A tryptophan on a helix, flanked by other nonpolar side chains and by charged ones, marks this site on an antiterminator Q family protein from Cardiobacterium. The binder is an antibody Fv.

Target: MSDYLDIENLLLRYGRWVRSGDGRVGYPRCAAFAAAIPAVIPDDAVADMADSEGERVGRAMQALKSVNGEAHKALVVRFVYGVTDDTTAGRQFGMGSRGKVWRLRQQGYHWLSGYFCAAEIS

Starting design: VH: EVQLVESGGGLVQPGGSLRLSCAASGFSPSNIRAHWVRQAPGKGLEWVASIHKRLFLDSYADSVKGRFTISADTSKNTAYLQMNSLRAEDTAVYYCARVRWVEDPTEPGRYYTKFYWGQGTLVTVSS VL: DIQMTQSPSSLSASVGDRVTITCRASQSIRSSLAWYQQKPGKAPKLLIYSASTLESGVPSRFSGSRSGTDFTLTISSLQPEDFATYYCQQDFTFLVTFGQGTKVEIK

Predicted structure:
């Protein structure tokens, strides 16, 4: 169980927000007959994010990039590109081993957790 | 319907500057994700630069880093390529592309992109 | 970074022939590969995206397939309007990479 579930959910919503606006060419969904079968939870079941919230998360991500570009890359690869296999992410995006990708992602979660905590105080 | 119109090409001397524009319709103005791709005479396609506004990302091919700057104006639904310190080898047709996200049909939840192209604008760098 | 190796660089074929063009990625890109057709003086035209999905309005004689890191564009029965240069493209990473192109000449 991730200690960063709230940040992970926020980043799932952010990734959906980043991908929206131009439409998506996605996996076809059939009409009512598909609804009668136990559904894979599609990307459109992730809660929407208002533009103001998306921009706030975007500024946090930009700030992360300026201090830890590799951690920023690890989060974008996972939550915007949807690459959840850390071995694949490390190999295909030049981030090293599975363990390094995991560690970079934890650094990103920790940093964003602190960033948003500081923003709430101000 | 998608429409992309590049402009700003022309003849320029080595060391000169040009600014290319790519005006879009049929795409959301608030979410510009765009690329510039060039094709030298008789050559293949070469990626030049990308901007992903919502990700606050811009990236460049090594051949243009430090000389070219990609930018976007959401109020005009337009991407730009500022080209400085131009060289003869920068002579090419410059295409603008806008992208939409594509979900992998074999791995739901995984995404990449689909390109939509303009008609190109010619840049000639010559004495 | 991912290199795309496209072959052949050119070919000549007759109307009605089956034509096969291949593209190899230097590492796995899953299905993140597109095929383009380009005629002289024109912008590239999308034929296939997601390795095998035919773009709207593209004739069914065009098809794409994937075997690991090898991708194939097939024209089942070459037509006179298919004289063009064909490119593969990946965008699986932050960088975009094109194959070097295949010129198809009709005898």
């Amino acid at each position: 169980m991730s200690d960063y579930l709230d940040i992970e959910n926020l980043l799932l919503r952010y990734g959906r927000w980043v991908r929206s606006g131009d439409g998506r060419v996605g996996y076809p969904r059939c009409a009512a007959f598909a609804a009668a079968i136990p559904a894979v939870i599609p990307d459109d079941a992730v809660a929407d994010m208002a533009d103001s919230e998306g921009e706030r998360v975007g500024r946090a991500m930009q700030a992360l990039k300026s201090v830890n570009g590799e951690a920023h890359k690890a989060l974008v690869v996972r939550f915007v590109y949807g690459v959840t296999d850390d071995t694949t992410a490390g190999r295909q995006f030049g981030m090293g081993s599975r363990g390094k990708v995991w560690r970079l992602r934890q650094q990103g979660y920790h940093w964003l957790s602190g960033y948003f905590c500081a923003a709430e105080i101000s | 319907e998608v429409q992309l119109v590049e402009s700003g090409g022309g003849l320029v001397q080595p060391g000169g500057s040009l600014r290319l524009s790519c005006a879009a319709s049929g795409f959301s103005p608030s979410n510009i994700r765009a690329h510039w791709v060039r094709q030298a005479p008789g050559k293949g396609l070469e990626w030049v630069a990308s901007i992903h506004k919502r990700l606050f990302l811009d990236s460049y091919a090594d051949s243009v880093k430090g000389r070219f700057t990609i930018s976007a104006d959401t109020s005009k639904n337009t991407a730009y390529l500022q080209m400085n310190s131009l060289r003869a080898e920068d002579t090419a047709v410059y295409y603008c592309a806008r992208v939409r996200w594509v979900e992998d049909p074999t791995e739901p939840g995984r995404y990449y992109t689909k390109f939509y192209w303009g008609q190109g604008t010619l840049v000639t760098v010559s004495s | 970074d991912i290199q795309m190796t496209q072959s052949p660089s050119s070919l000549s074929a007759s109307v009605g022939d089956r034509v096969t063009i291949t593209c190899r990625a230097s590492q796995s890109i899953r299905s993140s590969l597109a095929w383009y057709q380009q005629k002289p003086g024109k912008a590239p035209k999308l034929l296939i995206y997601s390795a095998s999905t035919l773009e709207s309005g593209v004739p069914s004689r065009f098809s794409g397939s994937r075997s690991g890191t090898d991708f194939t564009l097939t024209i089942s029965s070459l037509q006179p309007e298919d004289f063009a240069t064909y490119y593969c493209q990946q965008d699986f990473t932050f960088l975009v990479t094109f194959g070097q192109g295949t010129k198809v000449e009709i005898k």

Every structure and binding outcome here is computed, not measured. Binder residues are labelled heavy or light, all others belong to the target, and numbering is sequential along each chain.

## Design 1

Does the variant with heavy Phe27→Trp, heavy Arg54→Gly and light Tyr49→His bind more tightly than the starting design?

Prediction: No; binding is far weaker.

Heavy Arg54 starts out lying against Trp17 and Val18, hydrogen-bonding to Ser20 and the Trp17 backbone, and forming a salt bridge with Asp51. Glycine has no side chain to do this, a likely cause of the loss. The other changes may also disturb packing on Asp22 and Val25, but the variant cannot be placed reliably.

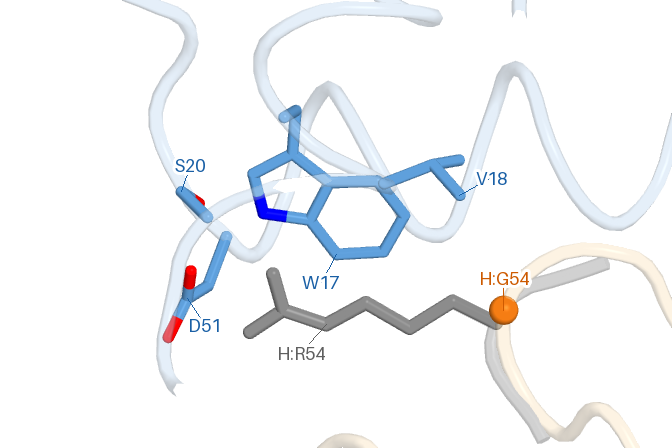
Heavy Arg54→Gly is overlaid on the earlier pose, with the old side chain gray, the new residue orange, and target Trp17, Val18, Ser20 and Asp51 blue. Dashes in these pictures mark polar contacts in a single prediction; only those that persist from model to model count as bonds in the text.

## Design 2

Do heavy Asn31→Met, heavy Gly109→Ala and light Tyr49→Asp improve or worsen binding?

Prediction: They worsen it.

Methionine cannot reproduce the hydrogen bonds from heavy Asn31 to the Val18 and Ser20 backbones, and aspartate is a poor substitute for the light Tyr49 ring against Val25. Either could matter, though the new pose is uncertain.

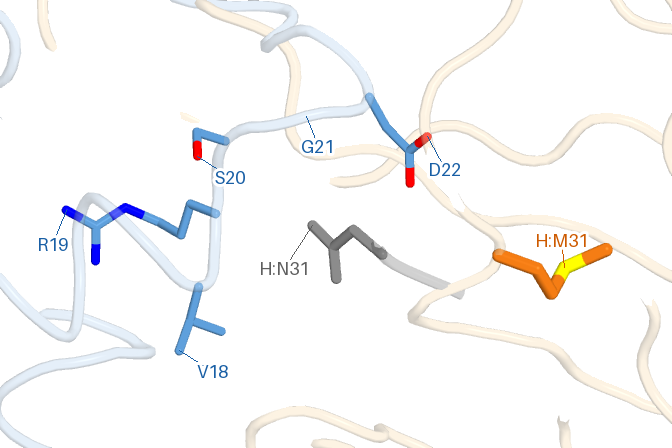
Heavy Asn31→Met is overlaid on the earlier pose beside target Val18, Ser20 and Gly21.

## Design 3

What's the likely effect of heavy Arg110→Tyr and heavy Tyr112→Asn?

Prediction: Likely a gain in binding.

Heavy Arg110 touches Val83 and hydrogen-bonds to Gln92. Tyrosine gives up that bond and rests against Gly82 and Val83, a loop that may suit a flat ring. Heavy position 112 has no steady target contact before or after, but could contribute indirectly. Both changes carry forward.

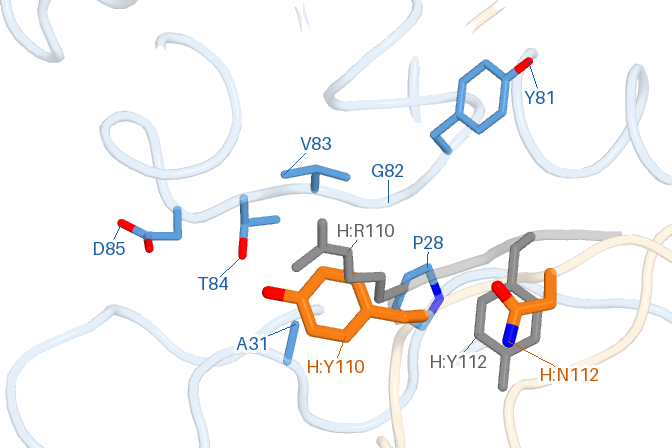
Heavy Arg110→Tyr and Tyr112→Asn appear with target Tyr81, Gly82 and Val83.

## Design 4

By your best estimate, do heavy His52→Tyr and heavy Arg54→Phe strengthen, weaken or preserve binding?

Prediction: They weaken it greatly, by this estimate.

Phenylalanine could cover Trp17 and Val18, but cannot bond with Ser20 or Asp51 as arginine does, so bulk alone seems insufficient. Heavy His52 only grazes Tyr81, and a larger ring might crowd it. No dependable pose separates these possibilities.

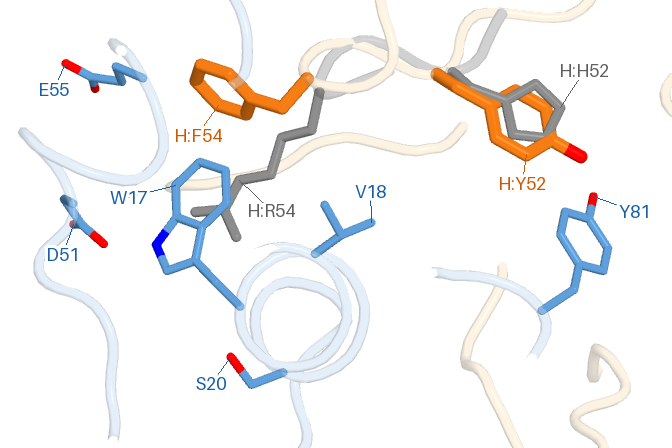
Heavy Arg54→Phe and His52→Tyr appear with target Trp17, Asp51 and Tyr81.

## Design 5

Do heavy Arg54→Ser, heavy Gly109→Tyr and light Phe94→Asp weaken or strengthen the binder's grip?

Prediction: They weaken it sharply.

Serine is probably too short to span Trp17 and Asp51. Aspartate also puts a charge where light Phe94 nestles among Val76, Tyr81 and Phe93, while tyrosine adds bulk near Gly82. With the pose unresolved, any of these may contribute.

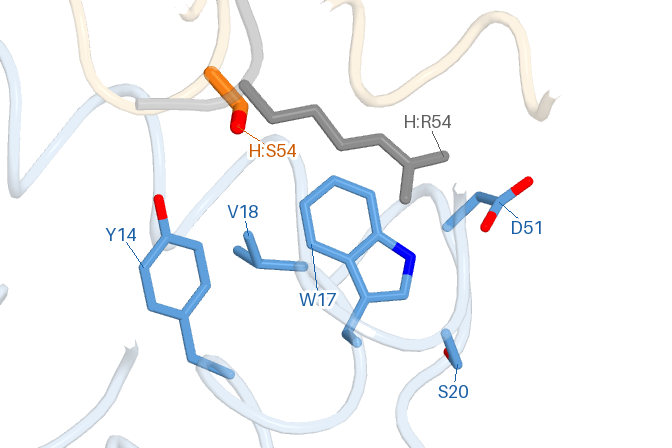
Heavy Arg54→Ser is shown with target Trp17, Ser20 and Asp51.

## Design 6

Does the variant with heavy Leu55→Trp and light Thr93→Val bind more tightly than the best design so far?

Prediction: No; binding is much weaker.

Heavy Leu55 fits against Val18, Val76 and Val80, where tryptophan may be too large. Light Thr93, which brushes Tyr81, Gln92 and Phe93, also loses its hydroxyl. The new contacts cannot be modelled with confidence.

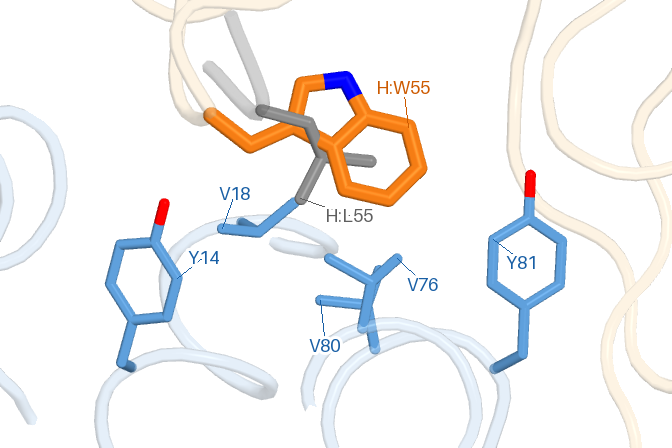
Heavy Leu55→Trp is shown with target Val18, Val76 and Val80.

## Design 7

Can you tell whether heavy Pro108→Ile and light Arg30→Lys improve or worsen binding?

Prediction: Neither; they look neutral.

Heavy position 108 loses only a glancing contact with Cys30. Light position 30 keeps its charge and trades a hydrogen bond to Thr88 for packing on Gln92. Both seem peripheral, and neither change is kept.

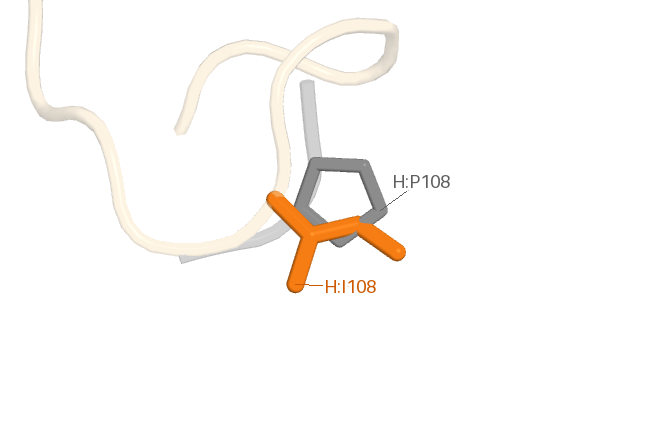
Heavy Pro108→Ile is shown with no target residue near enough to draw.

## Design 8

What's the likely effect of heavy Leu55→Ile and heavy Tyr111→His?

Prediction: Likely no real change.

Isoleucine keeps leucine's contact with Val18 but leaves Val76 and Val80. Histidine rests on Arg19, as tyrosine does, and adds a hydrogen bond to it. The effects may be small or may cancel, and Design 3 remains the best design so far.

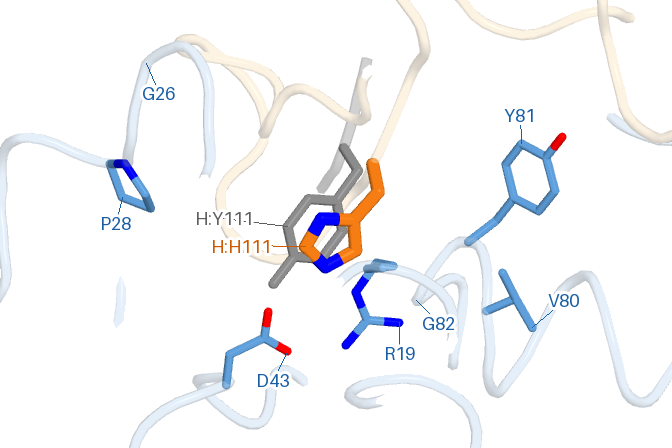
Heavy Tyr111→His appears with target Arg19, Asp43 and Tyr81.

## Design 9

Would you estimate that heavy Leu55→Tyr, light Ser28→Ala and light Thr93→Val strengthen, weaken or preserve binding?

Prediction: They weaken it severely.

No trustworthy pose emerges, but a large ring may again crowd Val18, Val76 and Val80. However, Design 6 shares light Thr93→Val, which could equally explain both losses. Light Ser28 bonds to Gln92 through its backbone, as alanine could in principle.

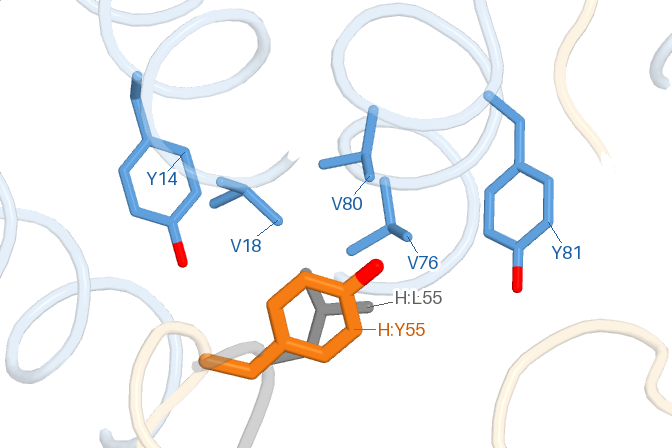
Heavy Leu55→Tyr appears with target Val18, Val76 and Val80.

## Design 10

Do heavy Leu57→Met and heavy Tyr110→Lys weaken or strengthen the grip?

Prediction: Neither; the grip is essentially unchanged.

Methionine retains contact with Lys65 but loses His72, and lysine retains Val83 but loses Gly82. Heavy position 110 therefore seems not to require a ring. Neither change carries forward.

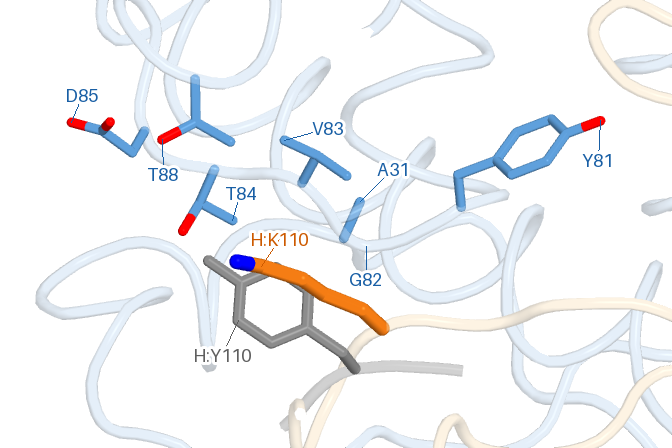
Heavy Tyr110→Lys is shown with target Gly82, Val83 and Asp85.

## Design 11

Does the variant with heavy Glu103→Lys and light Arg30→Tyr bind more tightly than the best design so far?

Prediction: No, binding is essentially unchanged.

Heavy position 103 exchanges a salt bridge with Arg29 for packing against Tyr27 and Pro28. Light position 30 now leans on Thr88 instead of hydrogen-bonding to it, and heavy Ser28 gains a bond to the Gly21 backbone. These trades apparently balance, and the changes are dropped.

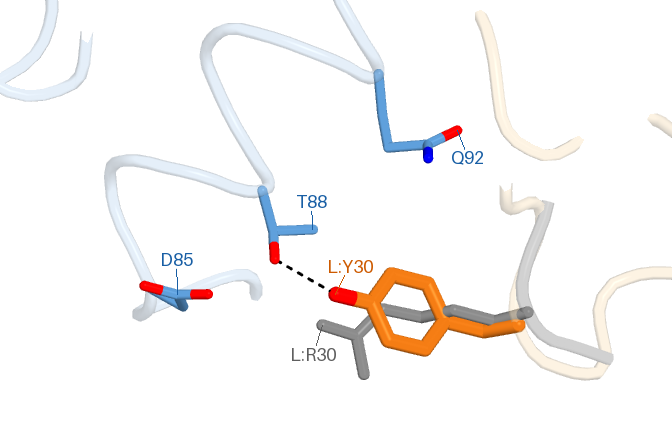
Light Arg30→Tyr is shown with target Asp85, Thr88 and Gln92.

## Design 12

Do heavy Arg33→Asp and heavy Asp58→Glu improve or worsen binding?

Prediction: They improve it.

The contacts do not explain why. Heavy position 33 loses its hydrogen bond to Tyr81 and brings a like charge near Asp22, while light Phe94 slips off Tyr81. Neither acid at heavy position 58 touches the target steadily. Both changes carry forward.

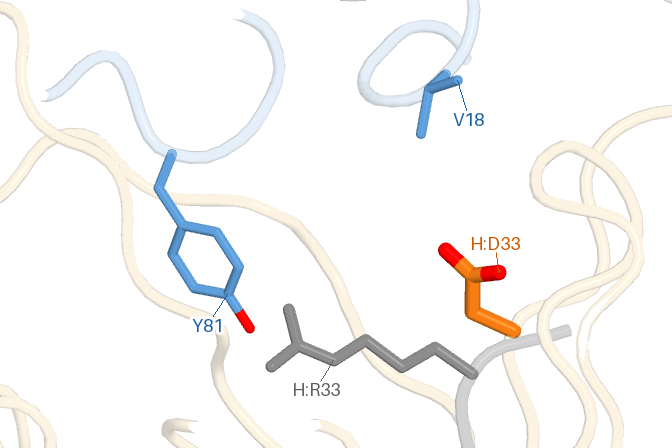
Heavy Arg33→Asp appears with target Val18 and Tyr81.

## Design 13

What's the likely effect of heavy Arg54→Met, heavy Glu103→Ile and heavy Tyr110→Trp?

Prediction: Likely a large loss in binding.

Methionine mimics arginine's nonpolar stem but lacks the charged tip that pairs with Asp51, a plausible cause. The pose is unreliable, however, and the other changes replace a faint contact with Val25 and Tyr27 and the ring against Gly82 and Val83.

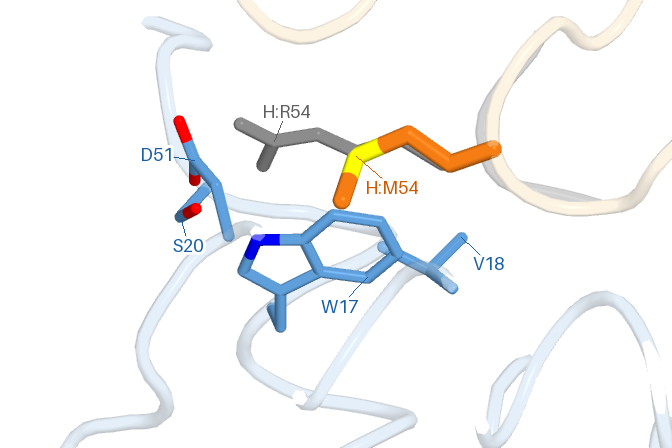
Heavy Arg54→Met is overlaid on the earlier pose beside target Trp17, Ser20 and Asp51.

## Design 14

By your best estimate, do heavy Leu55→Ala, heavy Gly109→Asn and heavy Tyr110→Thr strengthen, weaken or preserve binding?

Prediction: They strengthen it greatly, by this estimate.

Heavy position 55 gives up packing on Tyr14 and Val18, and its backbone now hydrogen-bonds to His72. Lys65 leaves heavy Leu57 to bond with the heavy Phe56 backbone and form a salt bridge with heavy Glu58. A smaller side chain may let this CDR-H2 loop settle differently, though alanine is never tested alone.

Heavy Asn109, like the glycine, only skims Tyr81 and Gly82, as does heavy Thr110, which loses tyrosine's packing. Light Ser28 regains its backbone bond to Gln92, while packing fades between light Arg30 and Gln92 and between heavy Tyr111 and Tyr81. All three changes are kept.

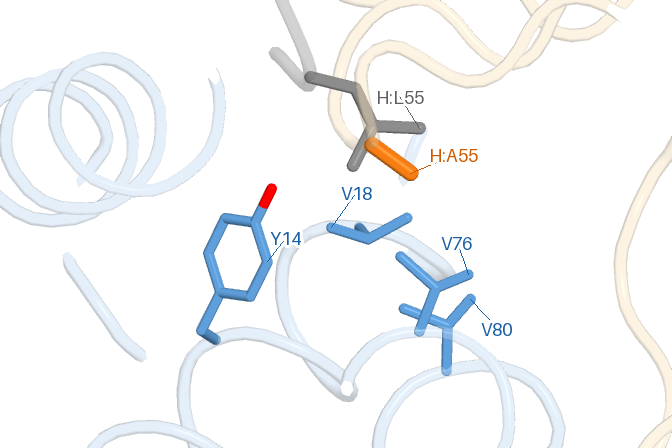
Heavy Leu55→Ala appears with target Tyr14, Val18, Val76 and Val80.

## What the target wants

Design 14 is the best overall, with predicted binding far stronger than at the start. It carries heavy Arg33→Asp, Leu55→Ala, Asp58→Glu, Gly109→Asn, Arg110→Thr and Tyr112→Asn.

Final design: VH: EVQLVESGGGLVQPGGSLRLSCAASGFSPSNIDAHWVRQAPGKGLEWVASIHKRAFLESYADSVKGRFTISADTSKNTAYLQMNSLRAEDTAVYYCARVRWVEDPTEPNTYNTKFYWGQGTLVTVSS VL: DIQMTQSPSSLSASVGDRVTITCRASQSIRSSLAWYQQKPGKAPKLLIYSASTLESGVPSRFSGSRSGTDFTLTISSLQPEDFATYYCQQDFTFLVTFGQGTKVEIK

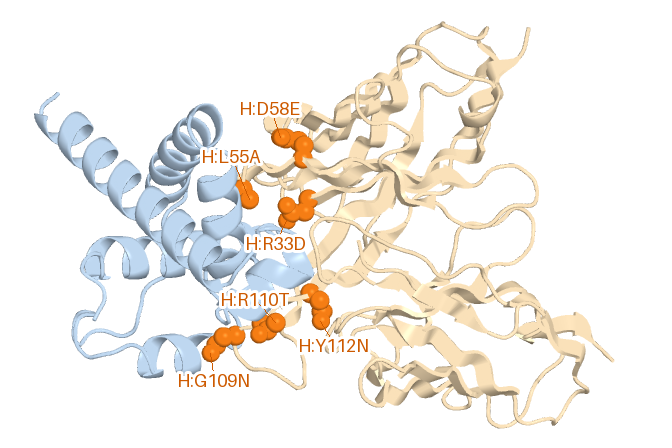
The final complex shows the target in pale blue and the binder in pale orange, with changed side chains as orange spheres.

The predictions favor arginine at heavy position 54, combining packing on Trp17 and Val18 with a charge for Asp51. Nearby, they favor a small residue at heavy 55, an aromatic at heavy 56 against Gly58 and Gln62, and an acid at heavy 58 that reaches Lys65. Polar heavy Ser28 and Asn31 engage the target's backbone.

Aromatic rings carry much of the remaining interface: heavy Trp101 and Tyr111 around the target's Arg19 and Tyr81, and light Phe92 and Phe94 around its Phe93. Heavy positions 103, 108 and 110 and light position 30 appear more tolerant.

The predictions disfavor designs that replace heavy Arg54 or combine a large ring at heavy 55 with light Thr93→Val. More tentatively, they disfavor losing heavy Asn31 or turning light Tyr49 or Phe94 into an acid. Because every design combines changes, each preference remains an inference.